Refining a nanobody against bacteriophage protein Gp35

The target is Gp35, from an unclassified tailed phage of the class Caudoviricetes. The sequence used here may represent just one domain of the protein.

Target sequence: MPRKSEGAGSKLPPFFDRQKFLHQTRNMTQMEVAEVIGKSQSYISYIKSGKVEILTNDVTPLINQGFGRAEDYINEKYL

The binder is a nanobody, a single antibody domain of 120 residues.

Starting sequence: QVQLVESGGGLVQPGGSLRLSCAASGFLSSSLINSWVRQAPGEGFEWVSSISRRGNTYDGDSAKGRFTTSRDDAKNTLYLQMSNLQPEDTGVYYCATLRLEGILTLEWSWGQGTQVTVSS

This is the structural model for those sequences.
């Protein structure tokens, strides 16, 4: 089966919470976060400013390396 | 890995109604988010609505007031009740579920989709 992208556009609900993401990465530099999730530093800046929505592929590598659990990233209204 | 199978699509006239079903091989109530997503011809994917583990729903702007998402845990089935359908609602409708695989990996699973065509 071809895989469909989670990030299908600007109409998606914000499944992951920006403030929770920032809390879980608070002891990391922006470069360190970018390296862990496989993105650029500017992508991290866009997460911080709210210009991009946080996706599953941004969160999974952080969980895999021990930076919180899945629920620690999810918008509270979905819990 | 959960398997998802959508059904209930078809051809309807503008203003018509359809109910889509998504049968799952795994427990939908254990998923973090269960969602309906659609793709119009030549377009990207658009999230239609979601239902959380607790049963709270979130509707996208295009679906507000016309579509209702529900989950029947006993039948392990996700539903999308669509009303007042218009030609711009034409597309392939997928169910998608966000699950935690084991303890460490978030994974979306998607069905194959069901075609909805709204045409006079």
């Amino acid at each position: 089966m071809p895989r469909k992208s989670e990030g299908a556009g600007s109409k998606l609900p914000p499944f992951f919470d920006r403030q929770k993401f920032l809390h879980q990465t608070r002891n990391m530099t922006q470069m360190e976060v970018a390296e862990v999730i496989g993105k650029s530093q500017s992508y991290i800046s866009y997460i911080k400013s709210g210009k991009v929505e946080i996706l599953t592929n941004d969160v999974t590598p952080l969980i895999n390396q021990g930076f919180g659990r899945a629920e620690d990233y999810i918008n509270e209204k979905y819990l | 890995q959960v398997q998802l199978v959508e059904s209930g699509g078809g051809l309807v006239q503008p203003g018509g109604s359809l109910r889509l079903s998504c049968a799952a091989s795994g427990f939908l109530s254990s998923s973090l988010i269960n969602s309906w997503v659609r793709q119009a011809p030549g377009e990207g994917f658009e999230w239609v609505s979601s239902i959380s583990r607790r049963g709270n729903t979130y509707d996208g702007d295009s679906a507000k007031g016309r579509f209702t998402t529900s989950r029947d845990d006993a039948k392990n089935t996700l539903y999308l009740q669509m009303s007042n359908l218009q030609p711009e609602d034409t597309g392939v409708y997928y169910c998608a579920t966000l699950r935690l695989e084991g303890i460490l990996t978030l994974e979306w699973s998607w069905g194959q989709g069901t075609q909805v065509t709204v045409s006079s």

Residues are numbered sequentially along each chain, without an antibody numbering scheme. The site on the target combines a helical surface, including Thr56, Val59, Thr60, Ile63 and Ala70, with loop residues such as Pro13, Phe15, Phe16, Ile74, Lys77, Tyr78 and Leu79. Of the nanobody's three binding loops, CDR1 initially meets target Phe15, Ile74 and Tyr78, CDR2 lies along the target's C-terminus, and CDR3 reaches the helical surface. Framework residues contact the N-terminal region.

All structures and effects on binding described here are computed, and none has been measured. Each variant is built on and compared with the template, the best design up to that point. Substitutions are always in the nanobody.

Variant 1. Asn56 in CDR2 is changed to Glu, and Trp108 in CDR3 to Val. The asparagine only grazes target Lys77, whereas the tryptophan hydrogen-bonds to target Glu6 and Thr56 and lies against Phe15. If these substitutions are made, binding is predicted to be poorer, and the template is kept. No reliable model of the complex emerges. Valine has neither the broad ring nor the hydrogen-bond donor of tryptophan, which could explain the loss, although Glu56 may share the responsibility.

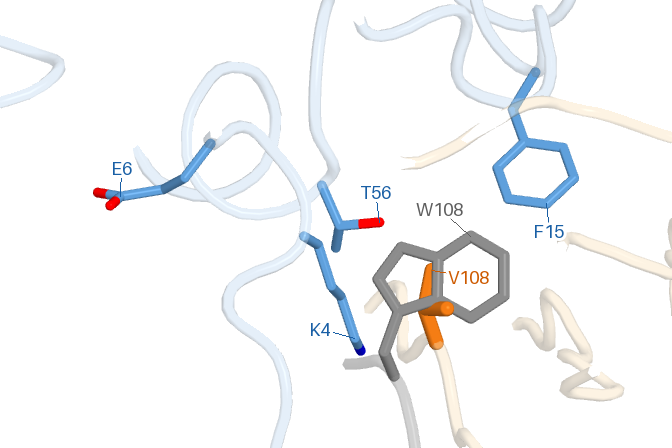
Trp108 to Val near target Lys4, Glu6, Phe15 and Thr56, with the old side chain in gray, the new one in orange and target residues in blue. The close-ups each come from a single predicted structure, whose polar contacts are dashed; the text follows the consensus of the predictions, so the two can differ.

Variant 2. Ser52 becomes Ile and Tyr58 becomes Phe in CDR2, while Leu104 becomes Phe in CDR3. On the target, Ser52 touches Tyr78, Tyr58 contacts Pro13, Lys77 and Tyr78, and Leu104 brushes Thr60, Ile63 and Asn64. In silico, the variant's affinity is on par with that of the template, which remains in place. Ile52 and Phe58 both rest on target Tyr78, and Phe104 settles against Ile63. However, position 58 loses its other partners, and nanobody Ile33 and Trp47 lose contact with target Tyr78 and Phe15, respectively. Gains and losses in packing may roughly cancel.

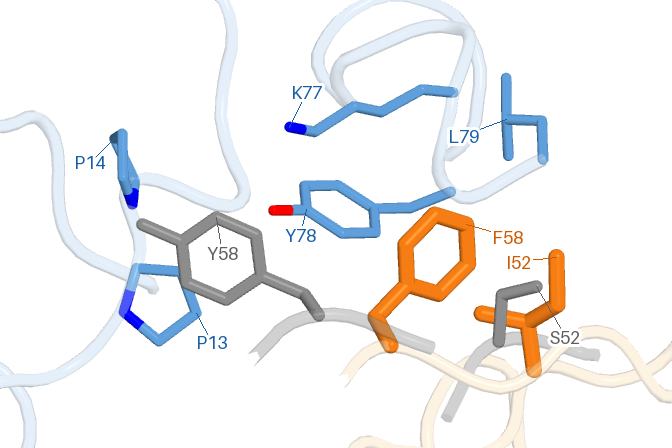
Tyr58 to Phe and Ser52 to Ile, with target Pro13, Pro14, Lys77, Tyr78 and Leu79.

Variant 3. Leu98 in CDR3, which makes only glancing contact with target Phe16 and Thr56, is replaced by His. The predicted effect on binding is strongly unfavorable, so the substitution is dropped. The variant cannot be placed on the target with confidence. Such light contacts hardly account for so large a change; the leucine may help shape CDR3 in a way that a flat, polar ring cannot.

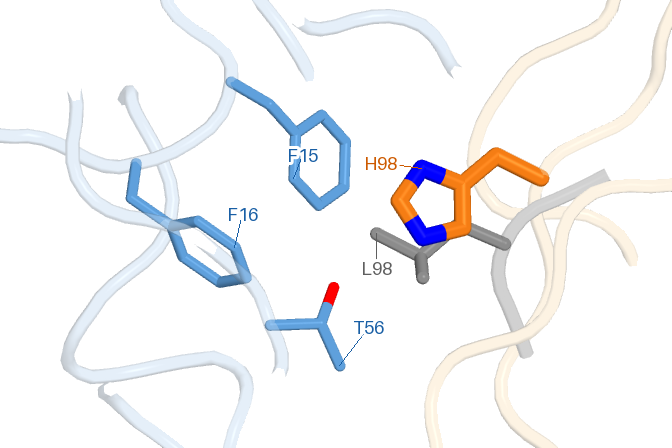
Leu98 to His beside target Phe15, Phe16 and Thr56.

Variant 4. Glu107 in CDR3 is changed to Arg, reversing the charge of a residue that just reaches target Thr56. With this substitution, binding is expected to be better, and the variant becomes the template. Arg107 touches the same threonine just as lightly, so direct contacts do not explain the gain. Longer-range electrostatics or an effect on the loop's conformation are possibilities.

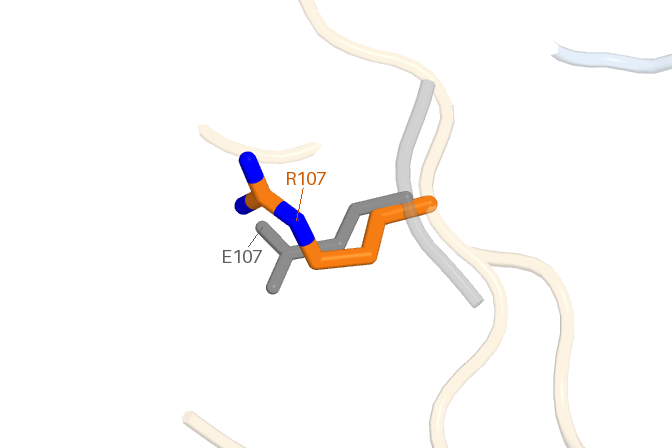
Glu107 to Arg, with no target residue near enough to be drawn.

Variant 5. Leu106 in CDR3 is replaced by Trp. The leucine nestles among target Phe16, Val59, Ile63 and Ala70, and its backbone hydrogen-bonds to Thr60. Computed affinity falls far below that of the template, and the leucine stays. No dependable binding arrangement is found. This hydrophobic pocket appears to fit leucine closely, and a rigid double ring probably cannot enter it without displacing the loop.

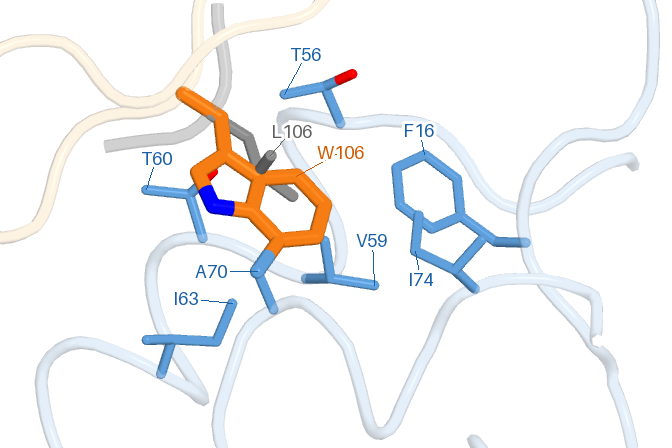
Leu106 to Trp among target Phe16, Thr56, Val59, Thr60, Ile63, Ala70 and Ile74.

Variant 6. Ile33 in CDR1 becomes Val, Tyr58 becomes Trp, and Leu106 becomes Ile. Ile33 bridges target Phe15 and Tyr78, Tyr58 lies against Pro13, Pro14, Lys77 and Tyr78, and Leu106 fills the pocket just described. The modelled effect on binding is unfavorable, and the template is unchanged. The nanobody shifts on the target. Val33 retains only Tyr78, Trp58 keeps all its partners but Pro14, and Ile106 leaves the pocket for Phe15, giving up the hydrogen bond to Thr60. Some contacts form elsewhere, while framework contacts are lost. Isoleucine branches closer to the backbone than leucine and may suit the pocket less well, but its effect is not isolated.

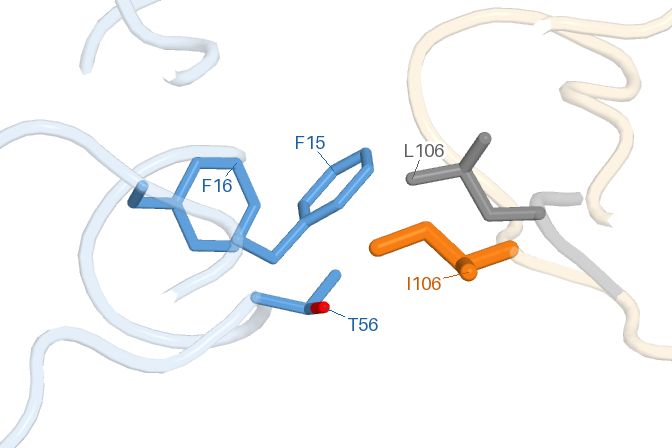
Leu106 to Ile, with target Phe15, Phe16 and Thr56.

Variant 7. Leu98, at the edge of target Phe16 and Thr56, is shortened to Val. If this substitution is made, binding is predicted to be much poorer, so it is not adopted. The complex has no well-defined structure. Since valine is also nonpolar, hydrophobicity alone seems insufficient here; the length and branching of leucine probably matter.

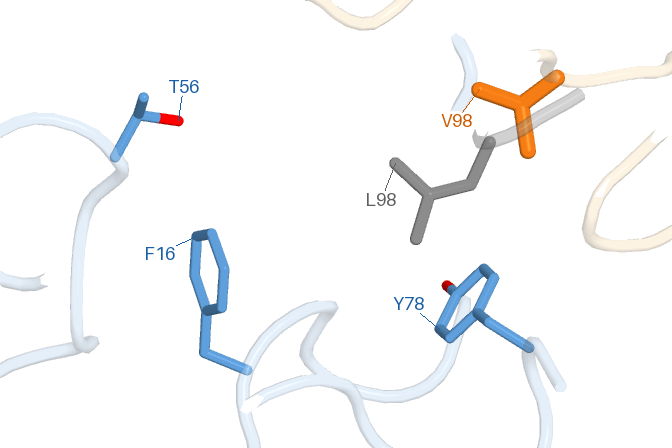
Leu98 to Val near target Phe16, Thr56 and Tyr78.

Variant 8. Asn56 and Trp108 are both changed to Tyr. The asparagine skims target Lys77 and Leu79, and the tryptophan contacts Glu6 and Phe15 and hydrogen-bonds to Glu6 and Thr56. In silico, affinity declines relative to the template, which is retained. The nanobody adopts a different orientation, in which neither tyrosine contacts the target consistently. Losing the tryptophan's hold may allow this rearrangement, though the added bulk at nanobody position 56 could also contribute.

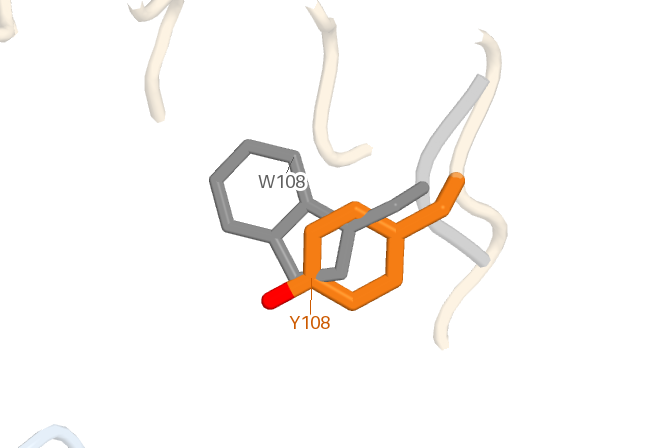
Trp108 to Tyr, with no target residue within drawing range.

Variant 9. Ile33 becomes Ser, and in CDR2 Ser50 becomes Pro and Ser52 becomes Thr. All three adjoin aromatic target residues: Ile33 meets Phe15 and Tyr78, Ser50 meets Phe15, and Ser52 meets Tyr78. The predicted effect on binding is severely unfavorable, and none is carried forward. The position of the nanobody becomes uncertain. Serine at 33 removes nonpolar surface, and proline at 50 may distort the backbone, but their contributions cannot be separated from each other or from that of Thr52.

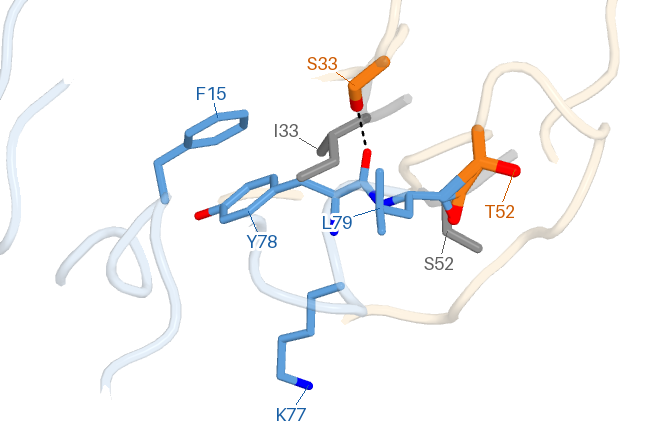
Ser52 to Thr and Ile33 to Ser, with target Phe15, Lys77, Tyr78 and Leu79.

Variant 10. Leu98, lightly touching target Phe16 and Thr56, is enlarged to Tyr. With tyrosine here, binding is expected to be far weaker, and the template stands. No convincing complex is obtained. A larger side chain thus fares as poorly as a smaller or more polar one, suggesting a requirement for a particular shape.

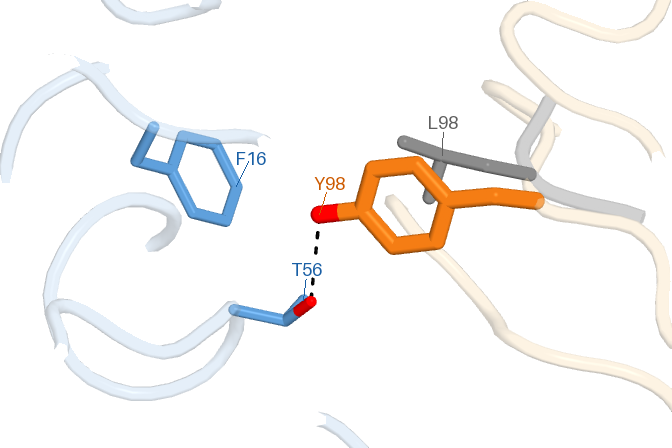
Leu98 to Tyr next to target Phe16 and Thr56.

Variant 11. Leu32 in CDR1 becomes Val, Tyr58 becomes Phe, and Leu106 becomes Thr. On the target, Leu32 rests on Ile74, Tyr58 spans Pro13, Pro14, Lys77 and Tyr78, and Leu106 occupies the pocket by Phe16 and Ile63. Modelled affinity drops steeply relative to the template, so all three are discarded. The interface cannot be modelled reliably. Phe58 was present in variant 2 without a net penalty, which casts suspicion on the other two. Small, polar threonine would fill the pocket poorly, and valine may fall short of target Ile74.

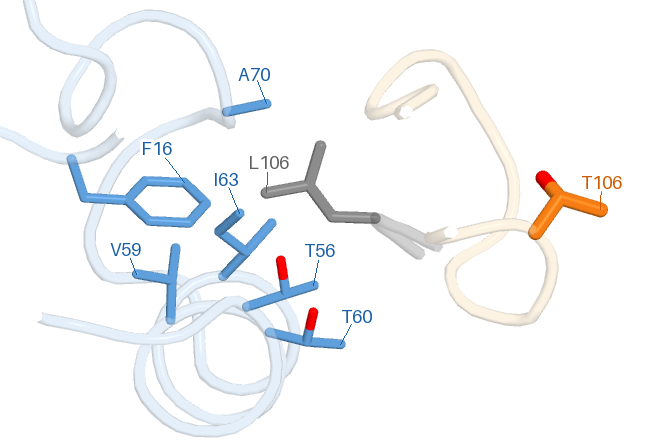
Leu106 to Thr, with target Phe16, Thr56, Val59, Thr60, Ile63 and Ala70.

Variant 12. Leu98 is changed to Ile and Leu104 to Phe. The former grazes target Phe16 and Thr56, and the latter now lies against Ile63 and Asn64. The computed effect on binding is strongly unfavorable, and both leucines remain. No trustworthy placement results. Phe104 was also tolerated within variant 2, so Ile98 is the likelier cause. If so, even an isomer of leucine cannot take its place.

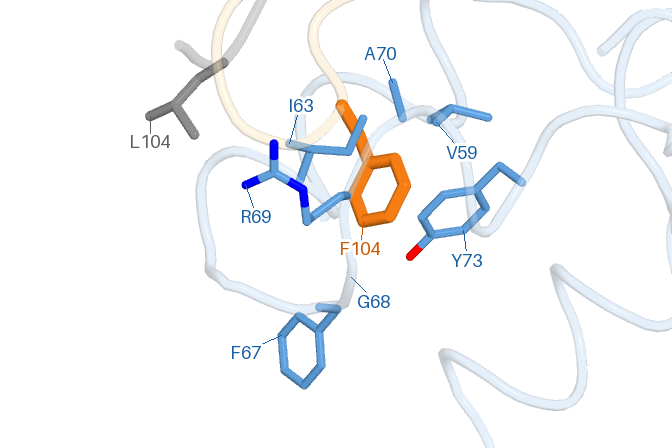
Leu104 to Phe near target Val59, Ile63, Phe67, Ala70 and Tyr73.

Variant 13. Leu32 becomes Phe, and Ile103 in CDR3 becomes Gly. The leucine contacts target Ile74, while the isoleucine has no consistent partner. If both substitutions are made, binding is predicted to be better, and they join Arg107 in the template. Phe32 keeps Ile74 and extends to target Ala70 and Glu71, and nanobody Leu106 gains contact with target Thr56. Gly103 makes no lasting contact. The ring plausibly helps by covering more surface, although glycine may also let CDR3 settle more comfortably.

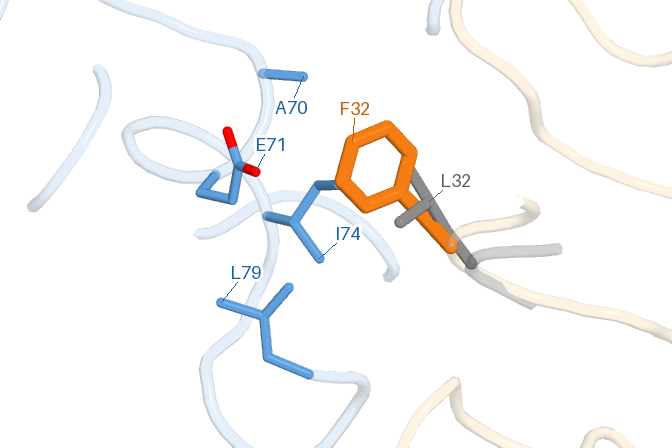
Leu32 to Phe, with target Ala70, Glu71, Ile74 and Leu79.

Variant 14. Asn34 in CDR1 becomes Thr, Tyr58 becomes Asp, and Arg99 in CDR3 becomes His. Only Tyr58 engages the target steadily, lying against Lys77 and Tyr78 and hydrogen-bonding to the Lys77 backbone. In silico, affinity improves over the template, and this variant takes its place. Asp58 keeps both neighbors, forming a salt bridge with Lys77 and a hydrogen bond to Tyr78. Nanobody Leu98 now packs against target Phe16, while framework Phe45 and Trp47 lose contacts with target Ser10 and Phe15. Charge pairing is an attractive explanation, but Thr34 and His99, though still without steady contacts, could act indirectly.

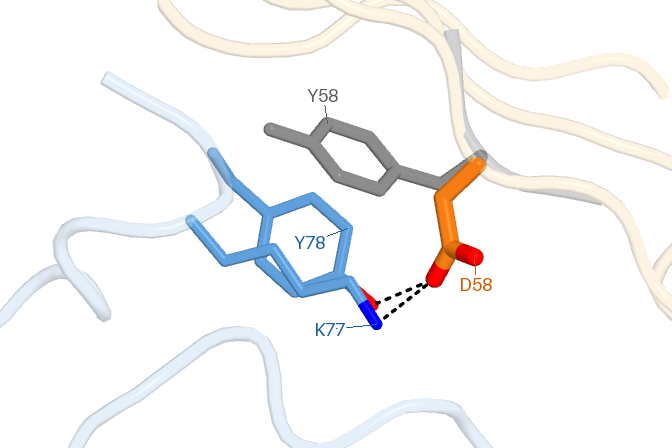
Tyr58 to Asp beside target Lys77 and Tyr78.

Variant 15. Trp108 alone is changed to Tyr. In the current template it contacts target Met1, Pro2 and Phe15 and hydrogen-bonds to Thr56. The predicted effect on binding is unfavorable, so the tryptophan is kept. Tyr108 touches target Glu6 and Phe15 but loses Met1, Pro2 and the hydrogen bond, while nanobody Leu106 picks up target Val59. Tryptophan's larger ring and the position of its NH group probably suit this spot better, consistent with variants 1 and 8.

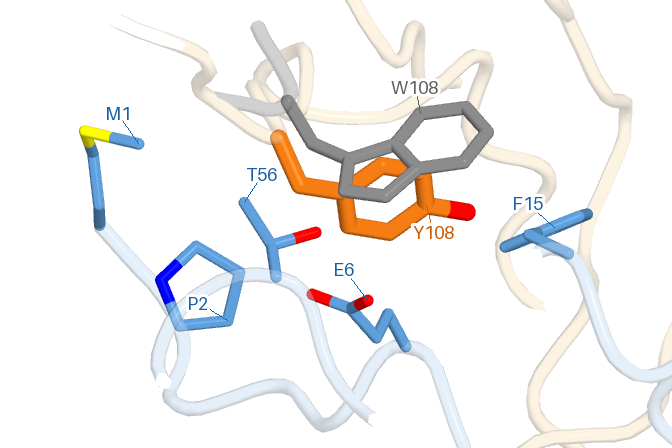
Trp108 to Tyr, with target Met1, Pro2, Glu6, Phe15 and Thr56.

Variant 16. Asp58 becomes Trp and Leu98 becomes Tyr. The aspartate pairs with target Lys77 and Tyr78, and the leucine rests on Phe16. With these substitutions, binding is expected to be much poorer, and neither is adopted. The nanobody shifts. Trp58 contacts target Leu12, Pro13 and Tyr78, without the salt bridge, and Tyr98 moves to Phe15 and hydrogen-bonds to Thr56. Nanobody Phe32 trades target Ala70 for Phe15 and Leu79. The new contacts evidently do not compensate. Tyr98 alone was very damaging in variant 10, and losing the charge pair may add to the cost.

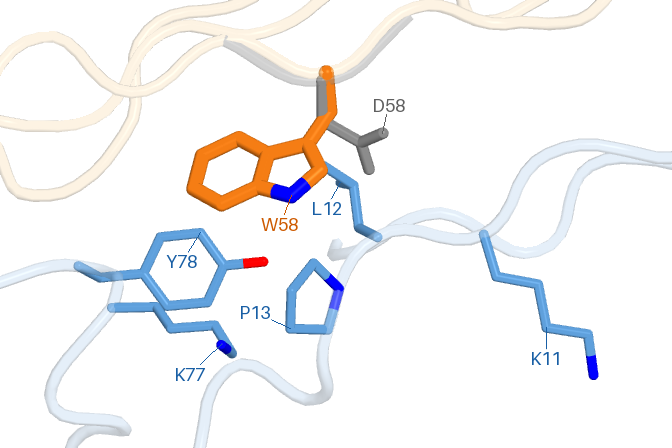
Asp58 to Trp, with target Lys11, Leu12, Pro13, Lys77 and Tyr78.

The best design overall is variant 14, which carries Leu32 to Phe, Asn34 to Thr, Tyr58 to Asp, Arg99 to His, Ile103 to Gly and Glu107 to Arg. It is predicted to bind far better than the starting nanobody, with moderate confidence in the modelled interface.

Final sequence: QVQLVESGGGLVQPGGSLRLSCAASGFLSSSFITSWVRQAPGEGFEWVSSISRRGNTDDGDSAKGRFTTSRDDAKNTLYLQMSNLQPEDTGVYYCATLHLEGGLTLRWSWGQGTQVTVSS

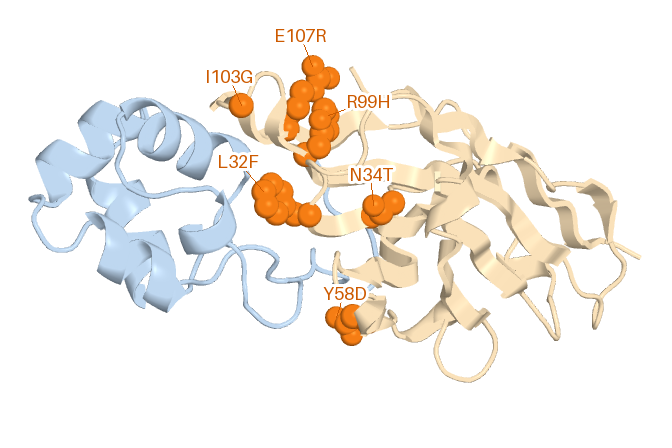
The final complex, with the target in pale blue, the nanobody in pale orange and side chains that differ from the start as orange spheres.

For this target, the predictions favor a CDR3 with closely fitting hydrophobic side chains. Leu106 fills the pocket formed by target Phe16, Ile63 and Ala70, with its backbone bonded to Thr60. Leu98 sits by target Phe16, and Trp108 covers Phe15 while hydrogen-bonding to Thr56. Every variant that alters one of these three fares worse, so larger, smaller, more polar or differently branched replacements are best avoided, even at lightly contacting Leu98.

Around this core, the predictions favor Phe32 over target Ala70, Glu71 and Ile74, nonpolar Ile33 against Phe15 and Tyr78, and acidic Asp58 beside Lys77 and Tyr78. Nanobody Ser52 and Arg54 complete the interface with hydrogen bonds to the backbone of target Leu79. The support for Phe32, Ile33 and Asp58 comes only from combined substitutions, whereas Arg is favored over Glu at position 107 on its own, for reasons the contacts do not reveal.